Biochemist: An aspartate on one of the target's helices catches my eye, because the starting nanobody reaches it from its N-terminus, CDR1 and CDR3. The target is a DUF4258 domain-containing protein from Pseudonocardiaceae.

Target sequence: MYSVVTDSEVVSQLKALPADALRSYDDAVLVLELAPWNGRSYNDEKPDCSMRELVFDNGFGTITYLILEDQREVHVLVVQWLG

Starting nanobody: EVQLQASGGGLVQAGGSLRLSCAASGRTFSRRDMAWFRQAPGKEREFVTAIKWNGSGTSYTDSVKGRFTISRDNAKNTVYLEMNSLKPEDTAVYYCATTPGGSREIPIKEEDYLYWGQGTQVTVSS

Here is the predicted structure of the unmutated complex.
Amino acid sequence: MYSVVTDSEVVSQLKALPADALRSYDDAVLVLELAPWNGRSYNDEKPDCSMRELVFDNGFGTITYLILEDQREVHVLVVQWLG
Amino acid sequence: EVQLQASGGGLVQAGGSLRLSCAASGRTFSRRDMAWFRQAPGKEREFVTAIKWNGSGTSYTDSVKGRFTISRDNAKNTVYLEMNSLKPEDTAVYYCATTPGGSREIPIKEEDYLYWGQGTQVTVSS
């Protein structure tokens, strides 16, 4: 399993989510812990890119993250919610 | 969704001991850093101690070092606070809290913690 790492900026972004969106984010964290390579590549021209995106909350939310495979870490870079 | 339940508080004489528990329910407890904060009447909530998700590191505020010990049992989704040599100034509501994921450094500010328990009262009589 991978460790999902957040910083204070990401915590601030998560605190701004409504409760339903935050619950959906928590479900997405399981995907990041178990299978982070299932997110789409951030760069369509580089499908093996370690920077990836995962959608949550029926597509209203996006997690942009970086996979550090050697460390078994997933670093959440930004959480966006458009709802 | 993560829900936290703090328990184990009570009334104790100065010099006594208590063990607090924080039981977590939800999917990702084992991958989250956990902390205890406390709030005395009329004061701001303050950091007490924290432990990393894998147990690899702990942090303590200076006033509790050597007296309090934080530990976790990920099989039971529970964090413990052993409080020894209790003083009247330790009287407070003790809250457990968790981060949204792991962290590189254990955060000590309450704004870095996402989910919070309801707290358990600790009263230390002189």

How do they fit together?

Structural biologist: All the structures and binding effects here are computed, not measured, and may be mistaken. Numbering each chain sequentially, that aspartate is target Asp26. It forms a salt bridge with binder Arg32 and hydrogen bonds with binder Glu1 and Tyr115. Nearby, binder Arg27 pairs with target Asp27. In CDR3, Pro100 rests on target Thr6, Val11 and Leu14, while Gly102 bonds backbone to backbone with the target strand at Val4 and Thr6.

Biochemist: What does D112K do in CDR3?

Structural biologist: Predicted binding is essentially unchanged. The aspartate only grazes target Ser8 and Val11, and the lysine brushes those plus Thr6 and Asp7. Binder Arg31 gains a salt bridge to target Glu33, and binder Leu114 meets target Val11, to no net benefit. The starting design remains the running best.

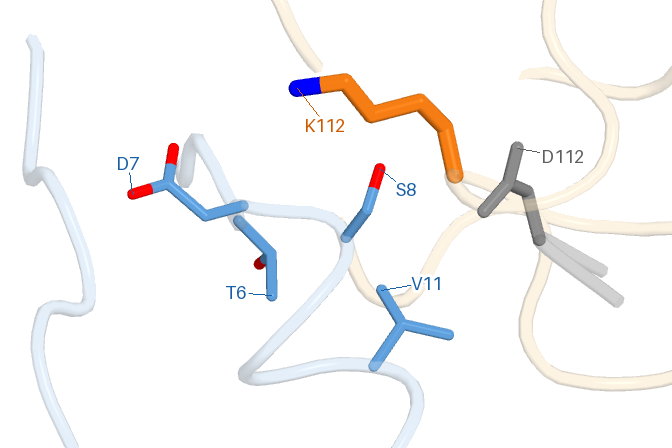
D112K near target Thr6, Asp7, Ser8 and Val11, with the old side chain gray, the new one orange and target residues blue. Here and below, any dashes link polar atoms that lie close in one sampled model; only those that persist from model to model count as bonds in the text.

Biochemist: And S103D+L114H+Y115L?

Structural biologist: That design is a poorer predicted binder, with no reliable placement on the target. Binder Ser103 has little contact to lose, but Leu114 and Tyr115 both lie against target Leu22. A more polar histidine and the loss of the hydroxyl that bonds to Asp26 could each hurt.

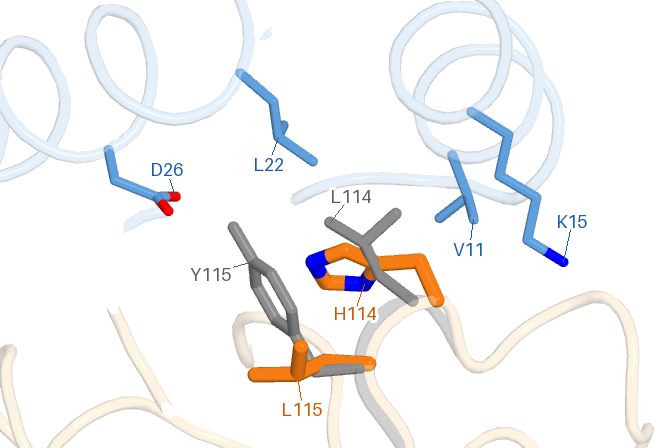
L114H and Y115L, overlaid on the earlier pose, with target Val11, Lys15, Leu22 and Asp26.

Biochemist: How about E110A+D112Y+Y115F?

Structural biologist: It scores below the running best, and its docking is also uncertain. Binder Glu110 and Asp112 start out only skimming the target. Phenylalanine keeps the ring at 115 but cannot hydrogen-bond to target Asp26, though I can't separate that from the other substitutions.

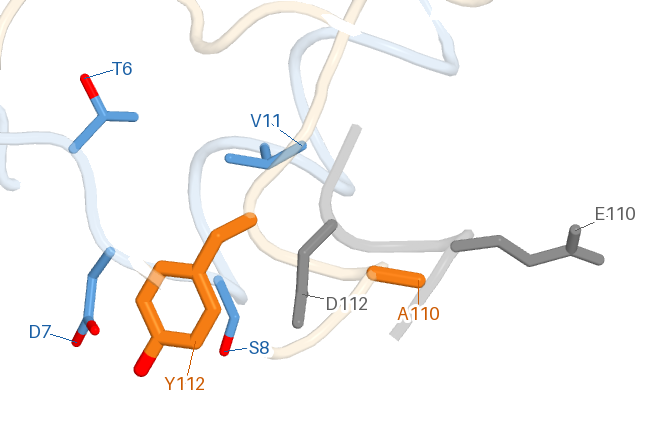
D112Y and E110A with target Thr6, Asp7, Ser8 and Val11.

Biochemist: What happens with R31K+G101I+S103I?

Structural biologist: It is predicted to bind far more tightly and becomes the running best. In CDR1, Arg31 lies against target Met1 and Glu33, whereas Lys31 rests on Leu30 and forms a salt bridge with Glu33. In CDR3, two small residues that hardly touch the target become isoleucines. Ile101 contacts target Val29 and bonds through its backbone to Thr6, while Ile103 covers Thr6, which binder Pro100 now leaves. Binder Arg104 also settles on target Val5. Burying more nonpolar surface between strand and helix plausibly helps, but the credit belongs to the set.

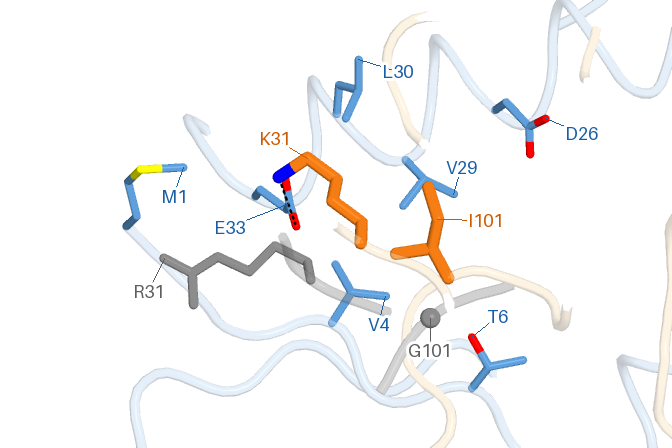
R31K and G101I with target Met1, Val4, Thr6, Asp26, Val29, Leu30 and Glu33.

Biochemist: On that background, what about I101L+Y113L+Y115T?

Structural biologist: Predicted binding is weaker. Binder Leu101 keeps the contacts with target Thr6 and Val29 and adds Asp26. Leu113 still bonds to target Lys15, since that bond uses its backbone. The clearest loss is at 115, where threonine reaches neither target Leu22 nor Asp26, so I suspect the missing tyrosine.

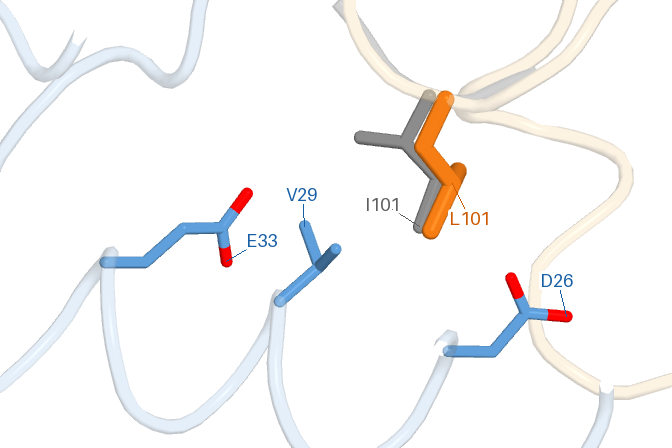
I101L with target Asp26, Val29 and Glu33.

Biochemist: What does R32A do by itself?

Structural biologist: It is predicted to weaken binding sharply. Alanine has neither the reach nor the charge for the salt bridge to target Asp26, and it makes no lasting contact. Neighboring Lys31 also comes off target Leu30, suggesting that the arginine helps hold CDR1 against the helix.

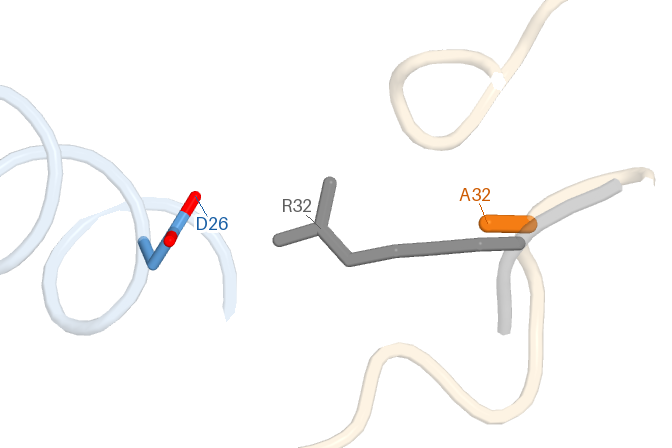
R32A with target Asp26.

Biochemist: And G102L?

Structural biologist: This design is a much poorer predicted binder. The glycine's backbone bond to target Thr6 disappears, and leucine only grazes that residue. Having no side chain probably lets glycine approach the strand closely, or adopt a shape that leucine cannot.

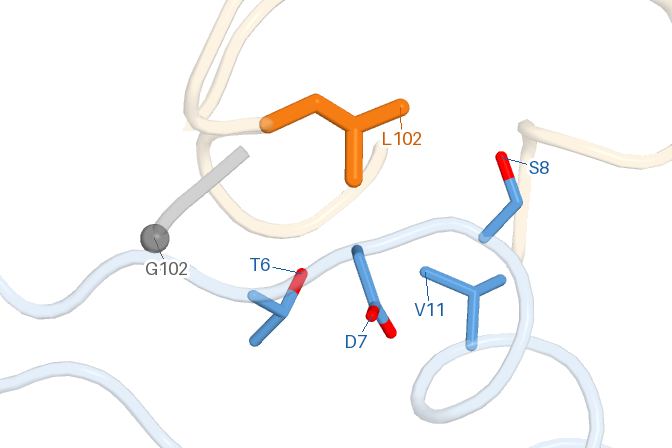
G102L, with the old binder overlaid on the new pose, beside target Thr6, Asp7, Ser8 and Val11.

Biochemist: How does I103L+E111G+L114I fare?

Structural biologist: It scores far below the running best. Binder Leu103 still covers target Thr6, Gly111 keeps the backbone bond to target Lys15, and Lys31 even adds packing against target Glu33. However, Ile114 loses target Leu14 while retaining Lys15 and Leu22. Branching nearer the backbone may fit that patch less well, and glycine may loosen the loop, but the contacts only partly explain so large a drop.

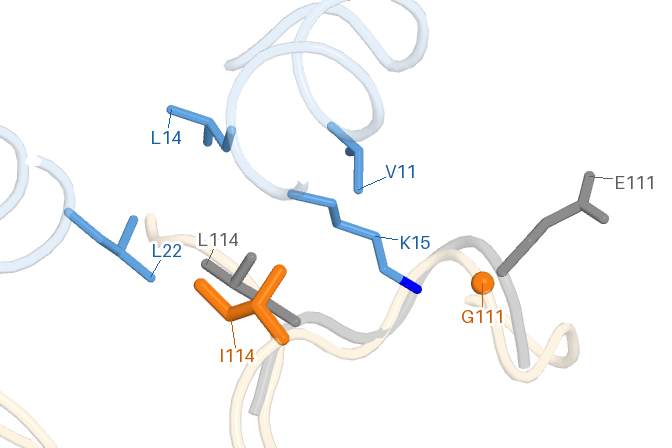
L114I and E111G with target Val11, Leu14, Lys15 and Leu22.

Biochemist: What about E111N+D112Y+Y115G?

Structural biologist: It is predicted to bind much more weakly, and no trustworthy pose emerges. Glycine removes the ring that meets target Leu22 and the hydroxyl that meets Asp26. Asparagine also removes a negative charge near target Lys15, and tyrosine adds bulk near Val11, so the cause stays open.

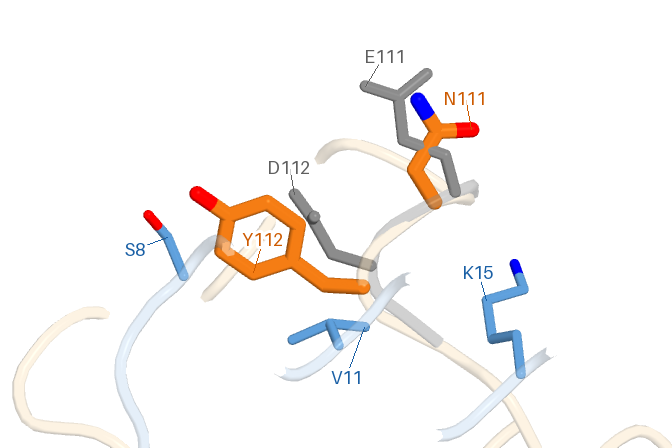
E111N and D112Y, overlaid on the earlier pose, with target Ser8, Val11 and Lys15.

Biochemist: And R27V+I101Q+G102R?

Structural biologist: Predicted binding is far weaker, again without a dependable pose. Valine cannot pair with target Asp27, glutamine brings a polar group toward target Val29, and arginine replaces the glycine beside target Thr6. Given G102L, that last substitution might be enough alone.

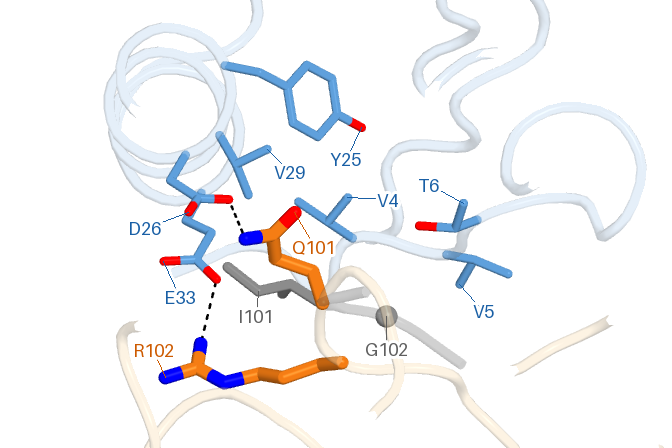
I101Q and G102R with target Val4, Val5, Thr6, Tyr25, Asp26, Val29 and Glu33.

Biochemist: What does D112K do on the present background?

Structural biologist: Here it is predicted to strengthen binding, giving a new running best. The contacts don't show why: lysine only brushes target Ser8 and Val11, much as aspartate brushes Val11, and binder Glu111 loses its backbone bond to target Lys15. A positive charge may suit the neighborhood of target Asp7 and Glu9. Since it makes no difference in the starting design, any such advantage seems to depend on the rest of the binder.

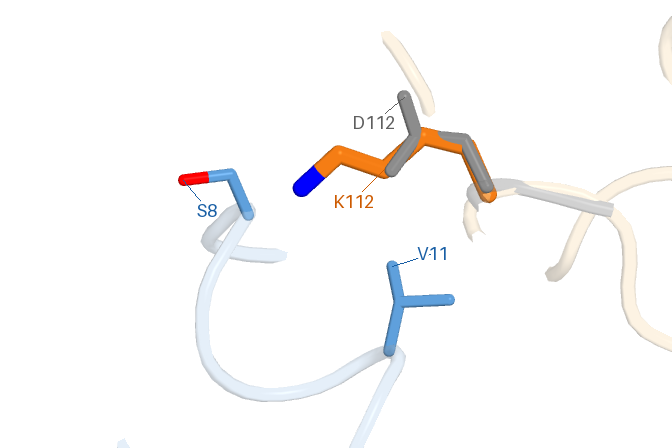
D112K with target Ser8 and Val11.

Biochemist: What about I106L?

Structural biologist: It scores level with the running best and isn't kept. Neither side chain at this CDR3 position stays in contact with the target, and they are chemically much alike.

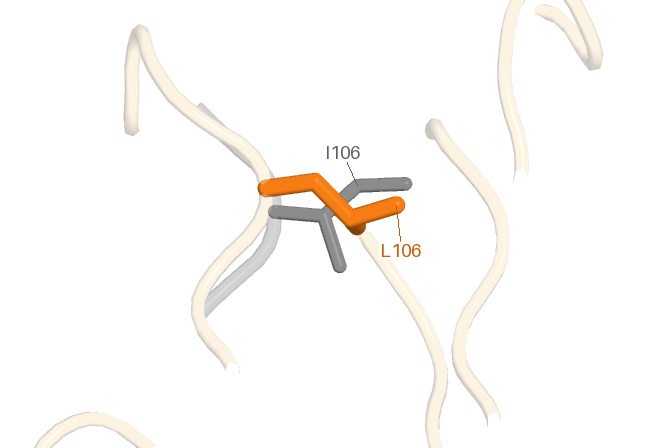
I106L, with no target residue near enough to draw.

Biochemist: And R104Y?

Structural biologist: That makes a far poorer predicted binder. In the running best, Arg104 lies along target Val5 and forms a salt bridge with Glu73, both on strands. Tyrosine holds neither. Arginine's flexible stem and charged tip apparently serve this spot in a way a rigid, neutral ring cannot.

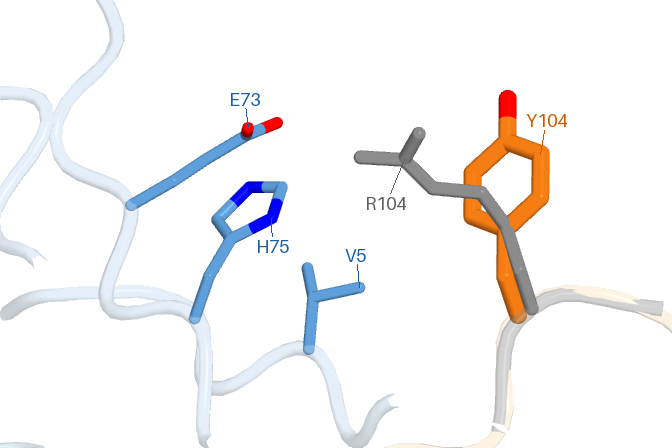
R104Y with target Val5, Glu73 and His75.

Biochemist: What if it comes as R32K+R104Y+E111R?

Structural biologist: The design scores far below the running best and has no convincing placement. R104Y could account for that alone. We therefore can't tell whether Lys32 could pair with target Asp26, or whether Arg111 is unwelcome near target Lys15, which the glutamate only skims.

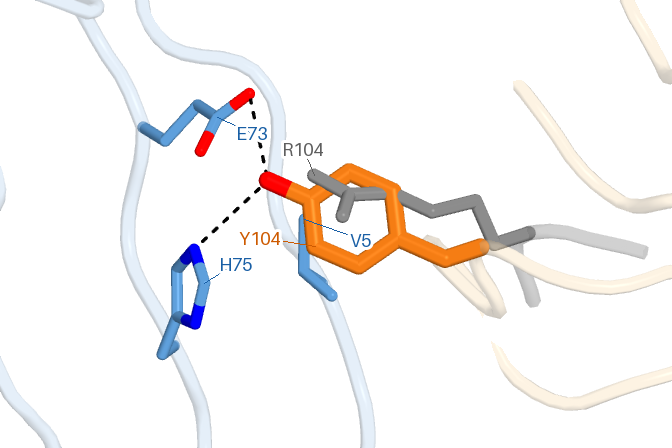
R104Y with target Val5, Glu73 and His75.

Biochemist: How about D33L+K52S+G57S, in CDR1 and CDR2?

Structural biologist: It is a better predicted binder and takes over as the running best. None of these positions touches the target steadily, before or after, and binder Tyr115 actually loses its hydrogen bond to target Asp26. The contacts don't explain the gain, which may come indirectly through the way the loops are supported.

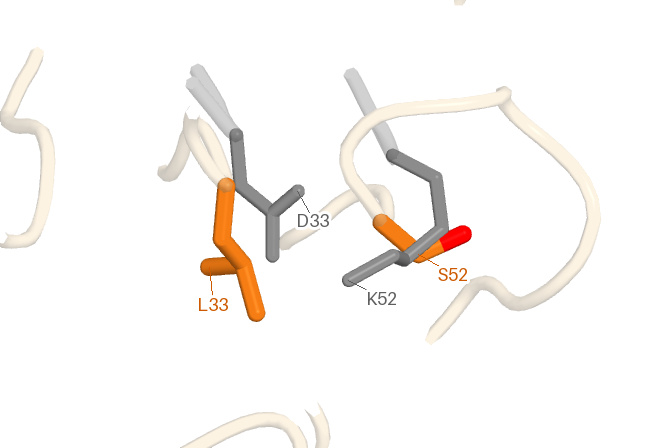
D33L and K52S, with no target residue near enough to draw.

Biochemist: And N54D+E105G+I106L?

Structural biologist: Predicted binding stays about the same, so the running best stands. These CDR2 and CDR3 positions remain off the interface. Elsewhere, binder Glu1 regains its backbone bond to target Asp26 and binder Arg27 its salt bridge to Asp27, while binder Leu114 leaves target Leu22. Those shifts may offset each other.

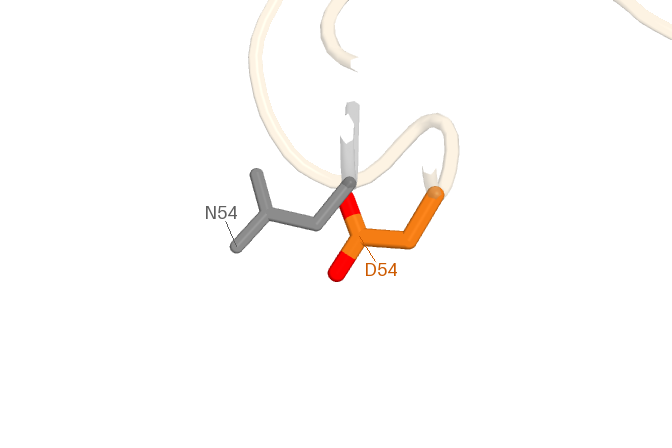
N54D, with no target residue near enough to draw.

Biochemist: What does I108T do?

Structural biologist: It scores on a par with the running best and isn't carried forward. Neither residue makes a lasting target contact, which probably explains why a more polar side chain is tolerated here in CDR3.

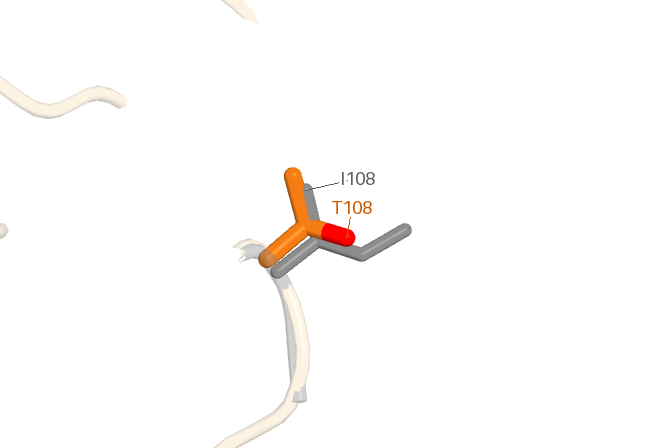
I108T, with no target residue near enough to draw.

Biochemist: And S57G+I101P+K112D?

Structural biologist: It is predicted to bind far more weakly. Position 57 stays off the target. Binder Pro101 keeps the backbone bond to target Thr6 but loses Val29. In the running best, Lys112 forms a salt bridge with target Glu9, which aspartate cannot do. Binder Lys31 and Leu114 also leave target Leu30 and Leu22 respectively, although binder Arg27 regains target Asp27. Lost packing and lost charge pairing could both contribute.

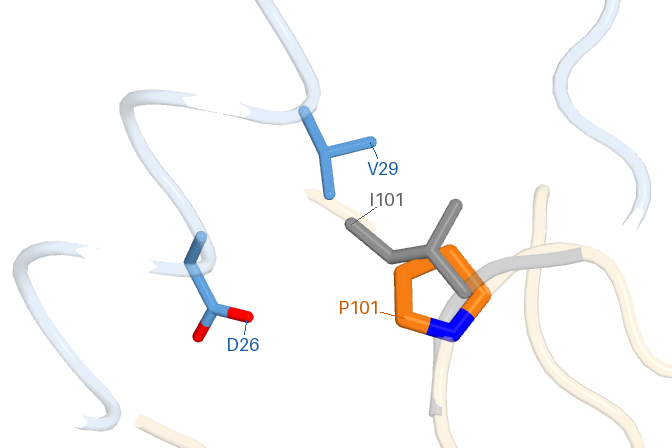
I101P with target Asp26 and Val29.

Biochemist: Which design comes out best overall?

Structural biologist: The one carrying R31K+D33L+K52S+G57S+G101I+S103I+D112K. Its predicted binding is far stronger than the starting design's, and its interface is modelled with confidence.

Final sequence: EVQLQASGGGLVQAGGSLRLSCAASGRTFSKRLMAWFRQAPGKEREFVTAISWNGSSTSYTDSVKGRFTISRDNAKNTVYLEMNSLKPEDTAVYYCATTPIGIREIPIKEEKYLYWGQGTQVTVSS

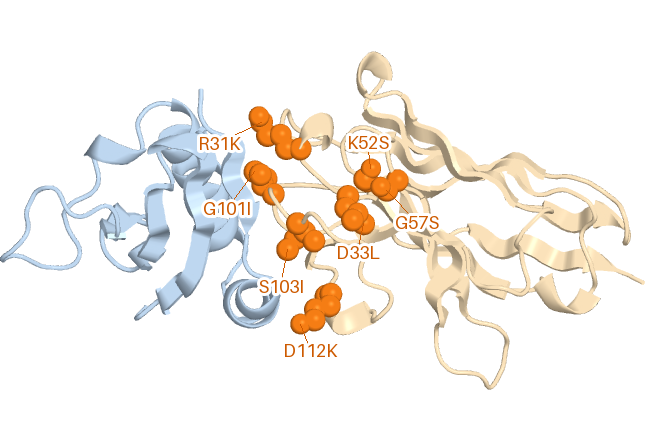
The final complex, with the target pale blue, the binder pale orange and side chains that differ from the start as orange spheres.

Biochemist: So what does this target want from a binder?

Structural biologist: The predictions favor positive side chains facing its acidic residues: binder Arg32 at target Asp26, Lys31 at Glu33 and Lys112 at Glu9. They favor Arg104 along target Val5, where it can sometimes reach Glu73, and Gly102 bonding to the backbone of target Thr6. Single substitutions support Arg32, Gly102 and Arg104 most clearly, with more conditional support for Lys112.

Around these, the predictions favor nonpolar packing: binder Pro100 on target Val11 and Leu14, Ile101 on Val29, Ile103 on Thr6, Leu114 across Leu14, Lys15 and Leu22, and Tyr115 on Leu22. That evidence comes from contacts and grouped substitutions, so it is less certain. Binder Glu1 pairs with target Arg23, while positions 111 and 113 hold target Lys15 through their backbones.

They argue against stripping the side chain at binder position 32, adding bulk at 102 or putting tyrosine at 104, and they suggest caution in replacing Leu114 or Tyr115. Positions 106 and 108, off the interface, tolerate modest changes.